# A nanobody interface with an EthD domain-containing protein

The target was an EthD domain-containing protein from Hyphomicrobiales: MKAQYAKRIGFLTKREDMTKEHFVQHWRTVHAQLCKKIPGLKRYAINFIDRDVYPNAGYDGFSELWFESKEAHDASFSSPEGKTLLADLPNFTSTICGVIAYEERFIWPADDGLGSEARLDTGH

The starting nanobody, numbered sequentially rather than by an antibody scheme, was: EVQLVESGGGLVQPGRSLTLSCAASGFTNNNILMGWYRQAPGKQRELVAAIDSEDIEIADSVKGRFTISRDNAKNSIYLQMNSLRPEDTALYYCAAVDIGPIRLYWGQGTQVTVSS

Computed backbone of the complex, before any changes:
Amino acid sequence: MKAQYAKRIGFLTKREDMTKEHFVQHWRTVHAQLCKKIPGLKRYAINFIDRDVYPNAGYDGFSELWFESKEAHDASFSSPEGKTLLADLPNFTSTICGVIAYEERFIWPADDGLGSEARLDTGH
Amino acid sequence: EVQLVESGGGLVQPGRSLTLSCAASGFTNNNILMGWYRQAPGKQRELVAAIDSEDIEIADSVKGRFTISRDNAKNSIYLQMNSLRPEDTALYYCAAVDIGPIRLYWGQGTQVTVSS
Repeated sequence: MKAQYAKRIGFLTKREDMTKEHFVQHWRTVHAQLCKKIPGLKRYAINFIDRDVYPNAGYDGFSELWFESKEAHDASFSSPEGKTLLADLPNFTSTICGVIAYEERFIWPADDGLGSEARLDTGH
Repeated sequence: EVQLVESGGGLVQPGRSLTLSCAASGFTNNNILMGWYRQAPGKQRELVAAIDSEDIEIADSVKGRFTISRDNAKNSIYLQMNSLRPEDTALYYCAAVDIGPIRLYWGQGTQVTVSS
């Protein structure tokens, strides 16, 4: 099996003194640009939760960051770029909950379908 | 439990100095980024200065007037504010980011008012 990436998921709530629009704009532009600079980052996505539709979600969104390992993740956040990223969090968030997770992929899109036999996991 | 307690705010005249203090307790490790953030009336909260064991970041708007320092033995940070201007009037918050689990903690805020 391939080496499993370490995935950081960061759940965020906006500050009460911000609009949803300002929160989204700051995250999408300022914070995301800082995040793209951290070393060792392999994939990066941010996710916005519509709390009008999901009022009990408890968060306004979450980030997904992929690293080759937990060690790469830790080194990234200890870097100067990582520290600059962390210092931006209080500018637009009231609470943060971060976790490291290790994905298990069951159904994952094949390239173009040309070689797409079902990928057999030995663990069925 | 984690607590951040700010002190040192007050009313001062333009051109004077003030020192803010933030004492942190309840952290189980020393991997903590701490900083000062301020919110002026009608404006969004903004970073003023942040510090960890190795690095200092300070906002361009206060460079040369404000400095941040840390006393690791007391788990405290300080903001020295010199040459204060009316534009520095704001509620000043201490915040901490625990870099390990990446959790954010806030103090209650301390008011700084600069007026003649």

Structures and effects alike were computed, not measured, with each effect judged by comparing predicted interfaces.

## The CDR3 tip and the edge of CDR2

We began with G100D, which left predicted affinity about where it was. In the binder's CDR3, G100 had only grazed the target's R8. You might have expected an aspartate to pair with that arginine, but it found no steady partner, and we kept the starting design.

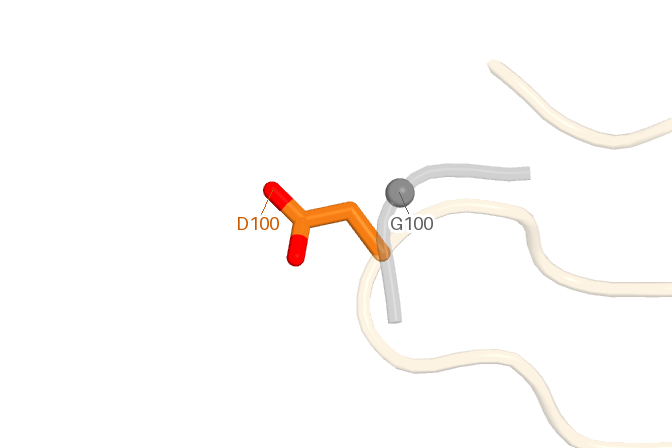
G100D is shown with no target residue near enough to draw; close-ups use gray for the old side chain, orange for the new and blue for target residues. Here and below, any dashes link polar atoms that lie close in one sampled model; some don't hold up in repeat predictions, and the text doesn't count them.

The next mutant, E54W/V97F, was predicted to weaken binding. In CDR2, E54 had formed a salt bridge with the target's K83, while V97 in CDR3 had rested against the target's L86. The mutant could not be placed reliably on the target, so its contacts were unknown. Two aromatic rings may have been too bulky, but neither edit could be singled out.

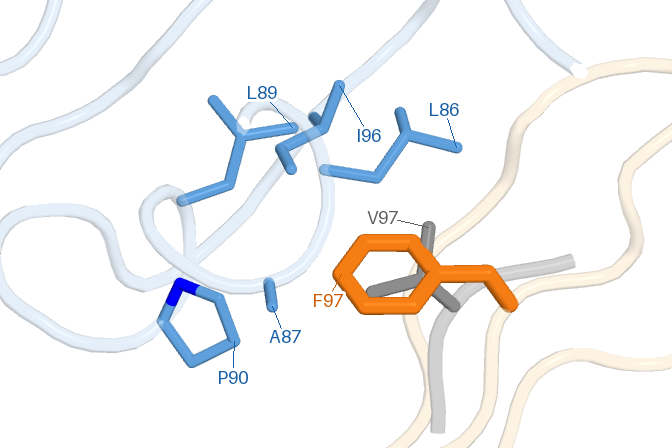
V97F is shown with target residues L86, A87, L89, P90 and I96.

With E57I, predicted affinity increased greatly. The CDR2 glutamate had only brushed T84 and A87 on a target helix, whereas isoleucine packed against K83 of that helix. Remember that lysine offers a long hydrocarbon stem as well as a charge. The binder's L33 also gained contact with that lysine, and its framework Y37 with the target's A87 and N91, suggesting a closer fit along the helix. This became the best design so far.

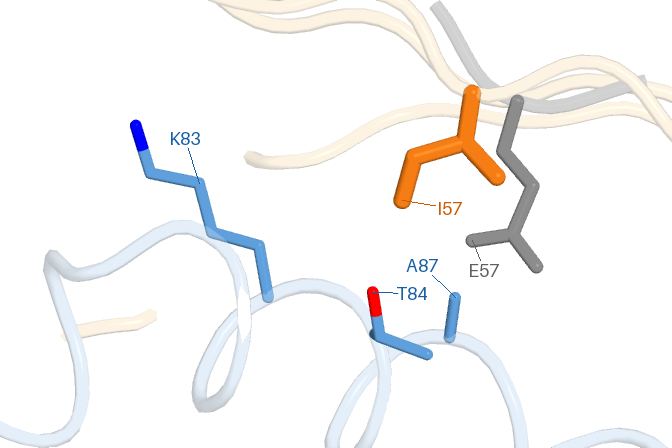
E57I is shown with target residues K83, T84 and A87.

On that background came G100D again, and predicted affinity hardly moved. Where glycine had no steady contact, aspartate now formed a salt bridge with the target's K70. But it also lay near the target's negatively charged D74, and the binder's I102 lost its packing on the target's F77. Perhaps these effects cancelled. The glycine stayed.

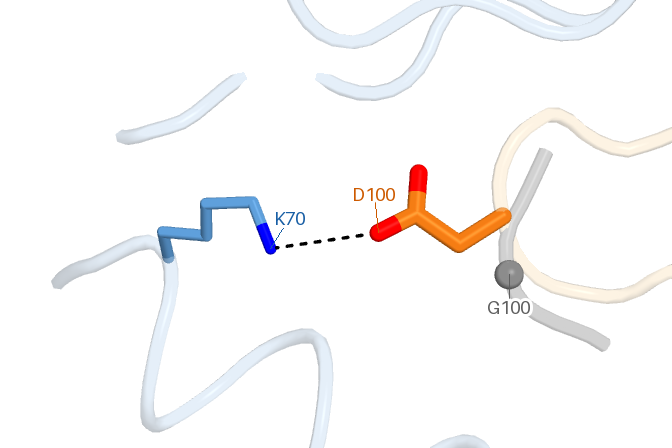
G100D is shown with target residue K70.

M34K, in CDR1, was predicted neither to strengthen nor to weaken binding. Neither methionine nor lysine made steady contact with the target, so the added charge apparently had nothing to act on across the interface. The edit was not kept.

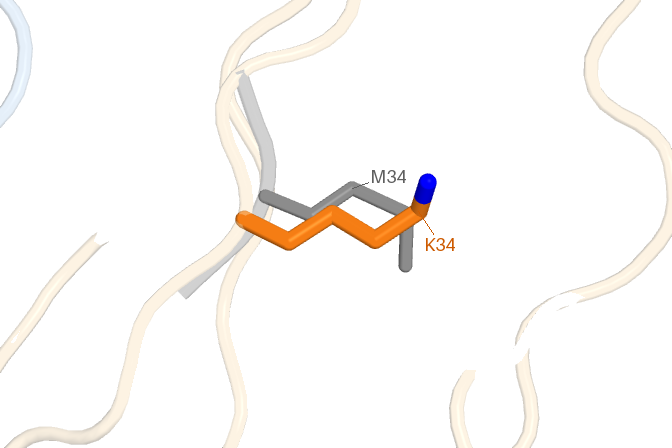
M34K is shown, with no target residue close enough to draw.

## Opposite the target's L86, A87 and P90

For V97D, predicted affinity was lower than for the best design so far. Valine had packed against the target's L86, and so did aspartate. The contact survived, then, but its chemistry changed. A carboxylate beside a leucine gives up some water without gaining a polar partner, which was the likely cost.

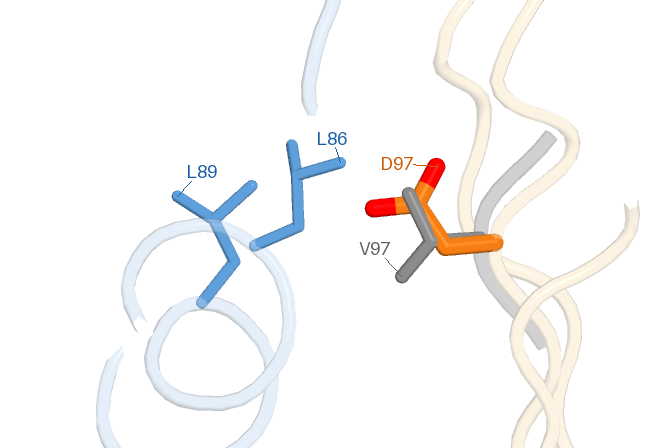
V97D is shown with target residues L86 and L89.

The double mutant P101T/L104E also decreased predicted affinity. In CDR3, P101 had skimmed the target's R8 and G98, and threonine skimmed only G98. The binder's L104 had packed against the target's P90 and I96; glutamate kept I96 and hydrogen-bonded to the target's T93, but let go of P90, as did the binder's A95. Losing nonpolar cover on that proline was a plausible cause, though the two edits were not separated.

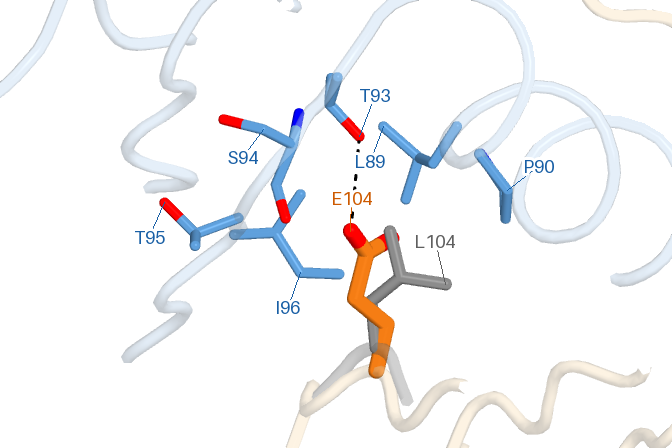
L104E is shown with target residues including P90, T93 and I96.

A50L was predicted to weaken binding severely. The small CDR2 alanine had scarcely reached the target's A87, and leucine packed directly against it. But consider the neighbours: the binder's L33 and Y37 both lost their packing on A87, and Y37 also lost its packing on the target's N91. The larger side chain seemed to gain its own contact by crowding out others. The best design so far still carried only E57I.

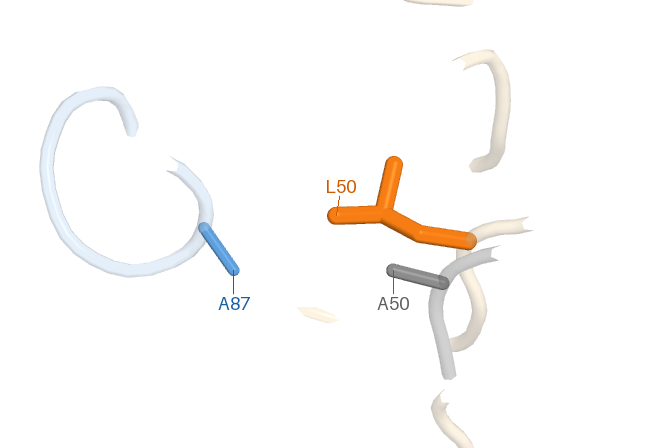
A50L is shown with target residue A87.

## Along CDR2 and CDR3

I58Y made little difference to predicted affinity and was not carried forward. Although it sat next to I57 in CDR2, this position had no steady target contact as either isoleucine or tyrosine. Elsewhere, the hydrogen bond from the binder's Q44 to the target's H22 disappeared, which suggested that little depended on it.

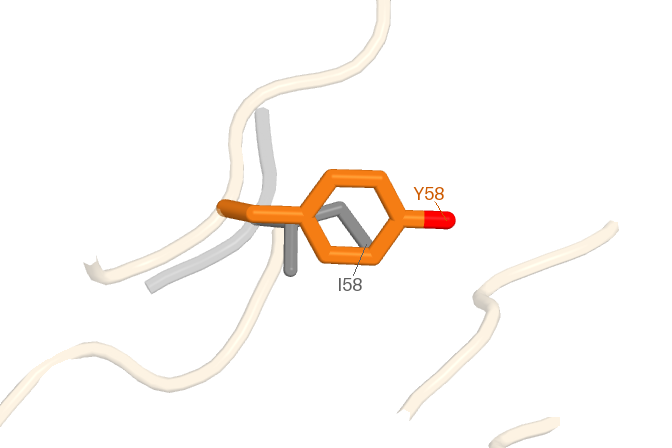
I58Y is shown, with no target residue near enough to include.

With G100F, predicted affinity again held level. Glycine had lacked a steady partner, and the new ring lay against the target's D74, while the binder's L33 lost contact with the target's K83. Position 100 had now accepted both an acid and an aromatic without benefit, so it looked tolerant. We stayed with glycine.

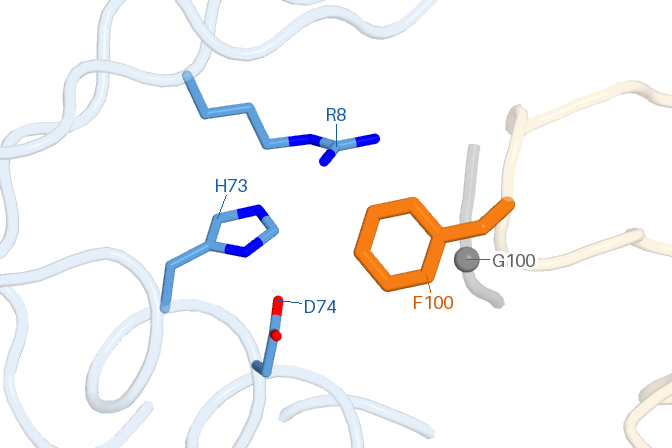
G100F is shown with target residues R8, H73 and D74.

The I57Q mutant had about the same predicted affinity as the best design so far. Isoleucine had packed against the target's K83, whereas glutamine hydrogen-bonded to that residue's backbone. The binder's L33 and L47 lost their packing on the target's K83 and A87, respectively. Apparently position 57 did not have to be hydrophobic, since an uncharged polar side chain that reached K83 served too. Isoleucine was retained.

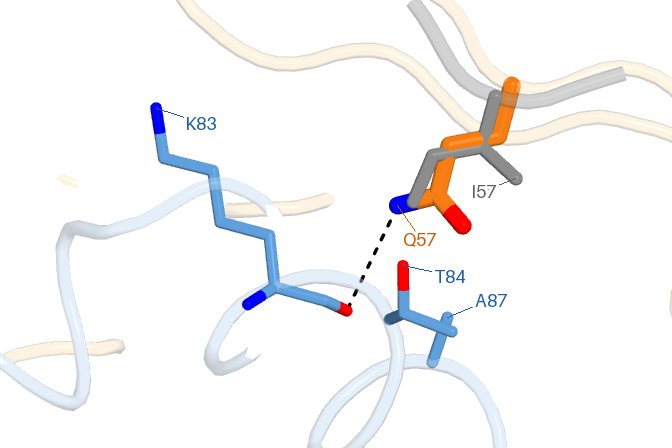
I57Q is shown with target residues K83, T84 and A87.

P101S was predicted to strengthen binding. Proline had lightly touched the target's R8 and G98, and serine made no steady contact at all, so the contacts did not explain the gain. Proline restricts the backbone, and removing it may have let CDR3 settle more comfortably. The best design so far now carried E57I/P101S.

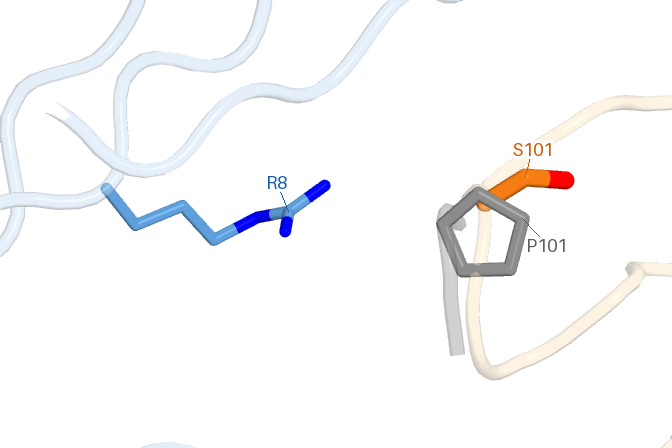
P101S is shown with target residue R8.

With E54D/I57V, predicted affinity decreased sharply. Aspartate at binder position 54 preserved the salt bridge to the target's K83. Valine at 57, however, lost the packing on that lysine and only grazed the target's T84. A new contact between the binder's I99 and the target's F77 evidently did not compensate. Valine may have lacked the reach of isoleucine and glutamine, although shortening the acid could also have mattered.

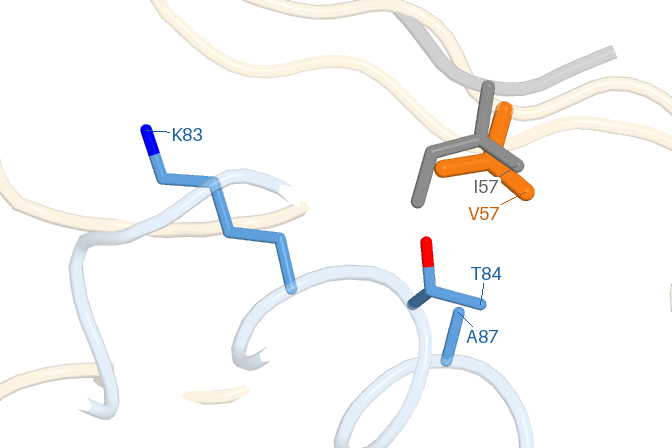
I57V is shown with target residues K83, T84 and A87.

S101A left predicted affinity essentially unchanged. Unlike serine, alanine made a backbone hydrogen bond to the target's R8. The binder's I102 also gained a backbone-to-backbone hydrogen bond with the target's G98, and its W106 bonded to the backbone of the target's S94. So extra hydrogen bonds in a model did not guarantee a gain, and the serine hydroxyl appeared dispensable. Serine remained in place.

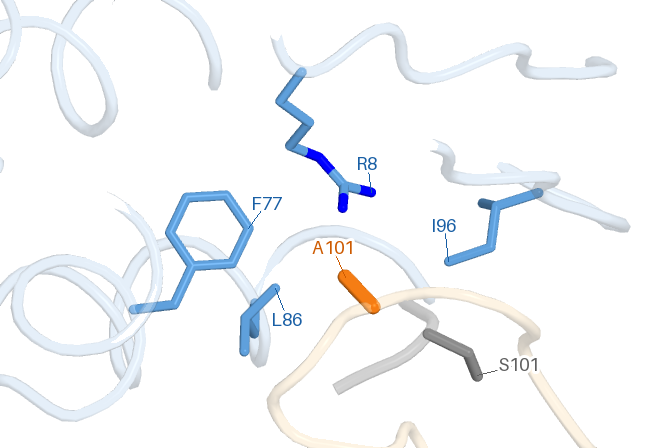
S101A is shown with target residues R8, F77, L86 and I96, with the old binder overlaid on the new pose.

## Around the target's K83 and P90

Predicted affinity was far lower for D52N/L104I. In CDR2, asparagine still packed against the target's K83, but the salt bridge made by D52 was gone. In CDR3, isoleucine kept leucine's contacts with the target's L89, P90 and I96, and lost the one with T93. The missing charge pair looked the likelier cause, though this mutant could not separate it from the altered shape at 104.

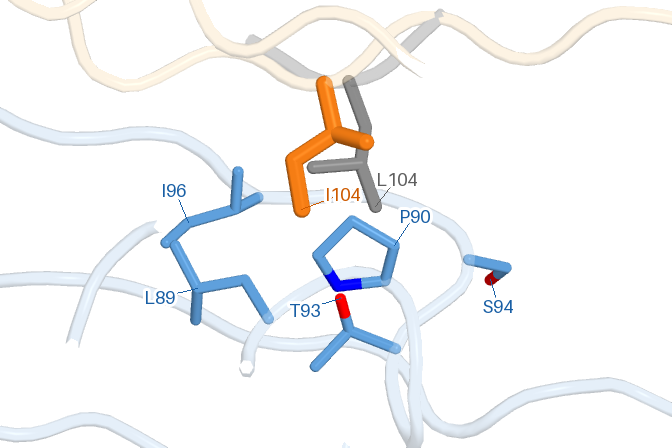
L104I is shown with target residues L89, P90, T93, S94 and I96.

L33W, in CDR1, was predicted to weaken binding greatly. Leucine had sat against the target's K83 and A87, and tryptophan sat against K83 and L86 instead. Meanwhile, that lysine lost both its salt bridge with the binder's E54 and its packing with the binder's I57. As with A50L, extra bulk facing the helix seemed to disturb the contacts around it.

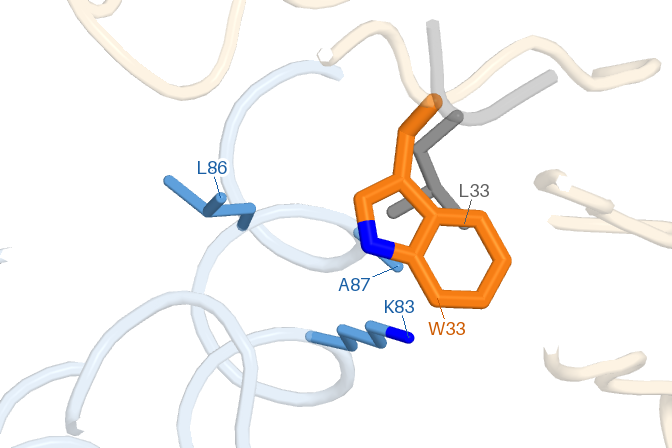
L33W is shown with target residues K83, L86 and A87.

L104V had no appreciable effect on predicted affinity, and leucine was kept. Valine held on to the target's L89, P90 and I96 while giving up T93, just as isoleucine had. That made the T93 contact look expendable, and it pointed, indirectly, toward D52N as the main liability in D52N/L104I.

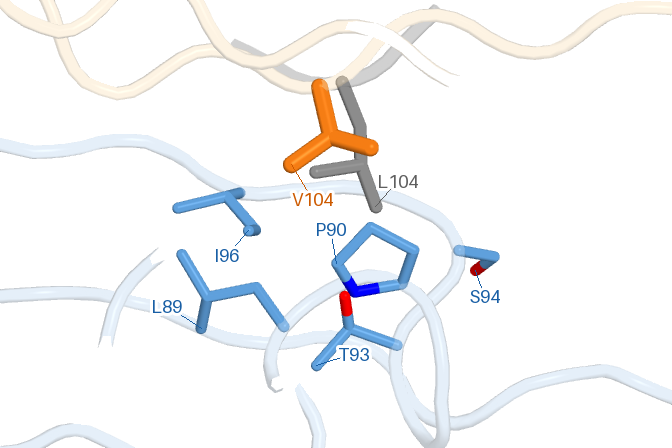
L104V is shown with target residues L89, P90, T93, S94 and I96.

For V97I/S101R, predicted affinity was higher than for the best design so far. Valine had packed only against the target's L86, while isoleucine reached L89 and P90 as well. Serine had lacked a steady contact, and arginine merely brushed the target's G98. Next door, the binder's I102 left the target's L86, packed against G98 and V99 on a target strand, and formed a backbone-to-backbone hydrogen bond with G98. The binder's L33 lost contact with the target's K83. Fuller helix packing and closer strand pairing could each have helped, so neither edit could take the credit alone. Both were kept.

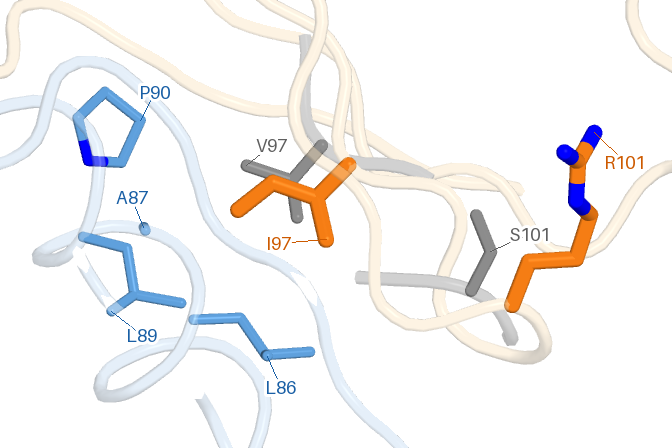
V97I/S101R is shown with target residues L86, A87, L89 and P90.

## The interface as a whole

The best design overall carried E57I/V97I/P101R relative to the start, and its predicted affinity was far higher, with a confidently modelled interface. Its sequence was: EVQLVESGGGLVQPGRSLTLSCAASGFTNNNILMGWYRQAPGKQRELVAAIDSEDIIIADSVKGRFTISRDNAKNSIYLQMNSLRPEDTALYYCAAIDIGRIRLYWGQGTQVTVSS

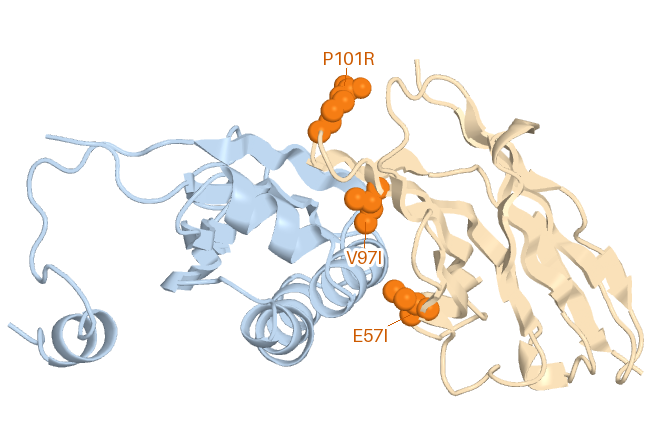
The whole final complex is shown with the target in pale blue, the binder in pale orange and the side chains that differ from the start as orange spheres.

So what did this target want from a binder? The predictions favored a close fit along its helical stretch from K83 to N91. Around the target's K83, that meant acidic side chains at binder positions 52 and 55, and an uncharged one with enough reach at 57, either isoleucine or glutamine. Over the target's L86, L89 and P90, it meant medium-sized aliphatic residues, such as isoleucine at binder position 97 and leucine or valine at 104.

The favored design also used its framework: Y37 and W106 packed against the target's P90, while Q39 and L47 hydrogen-bonded to the target's D17 and N91, respectively. In CDR3, I102 paired with the target strand at G98, and serine or alanine at 101 was preferred to proline, with arginine tested only alongside V97I. Binder positions 34, 58 and 100 were indifferent to the edits tried.

The predictions argued against added bulk at binder positions 33 and 50, and against an acid at 57 or 97. Less certainly, because the edits came in pairs, they disfavored removing the charge at 52, shortening 57 to valine, putting an acid at 104, and placing aromatic rings at 54 and 97.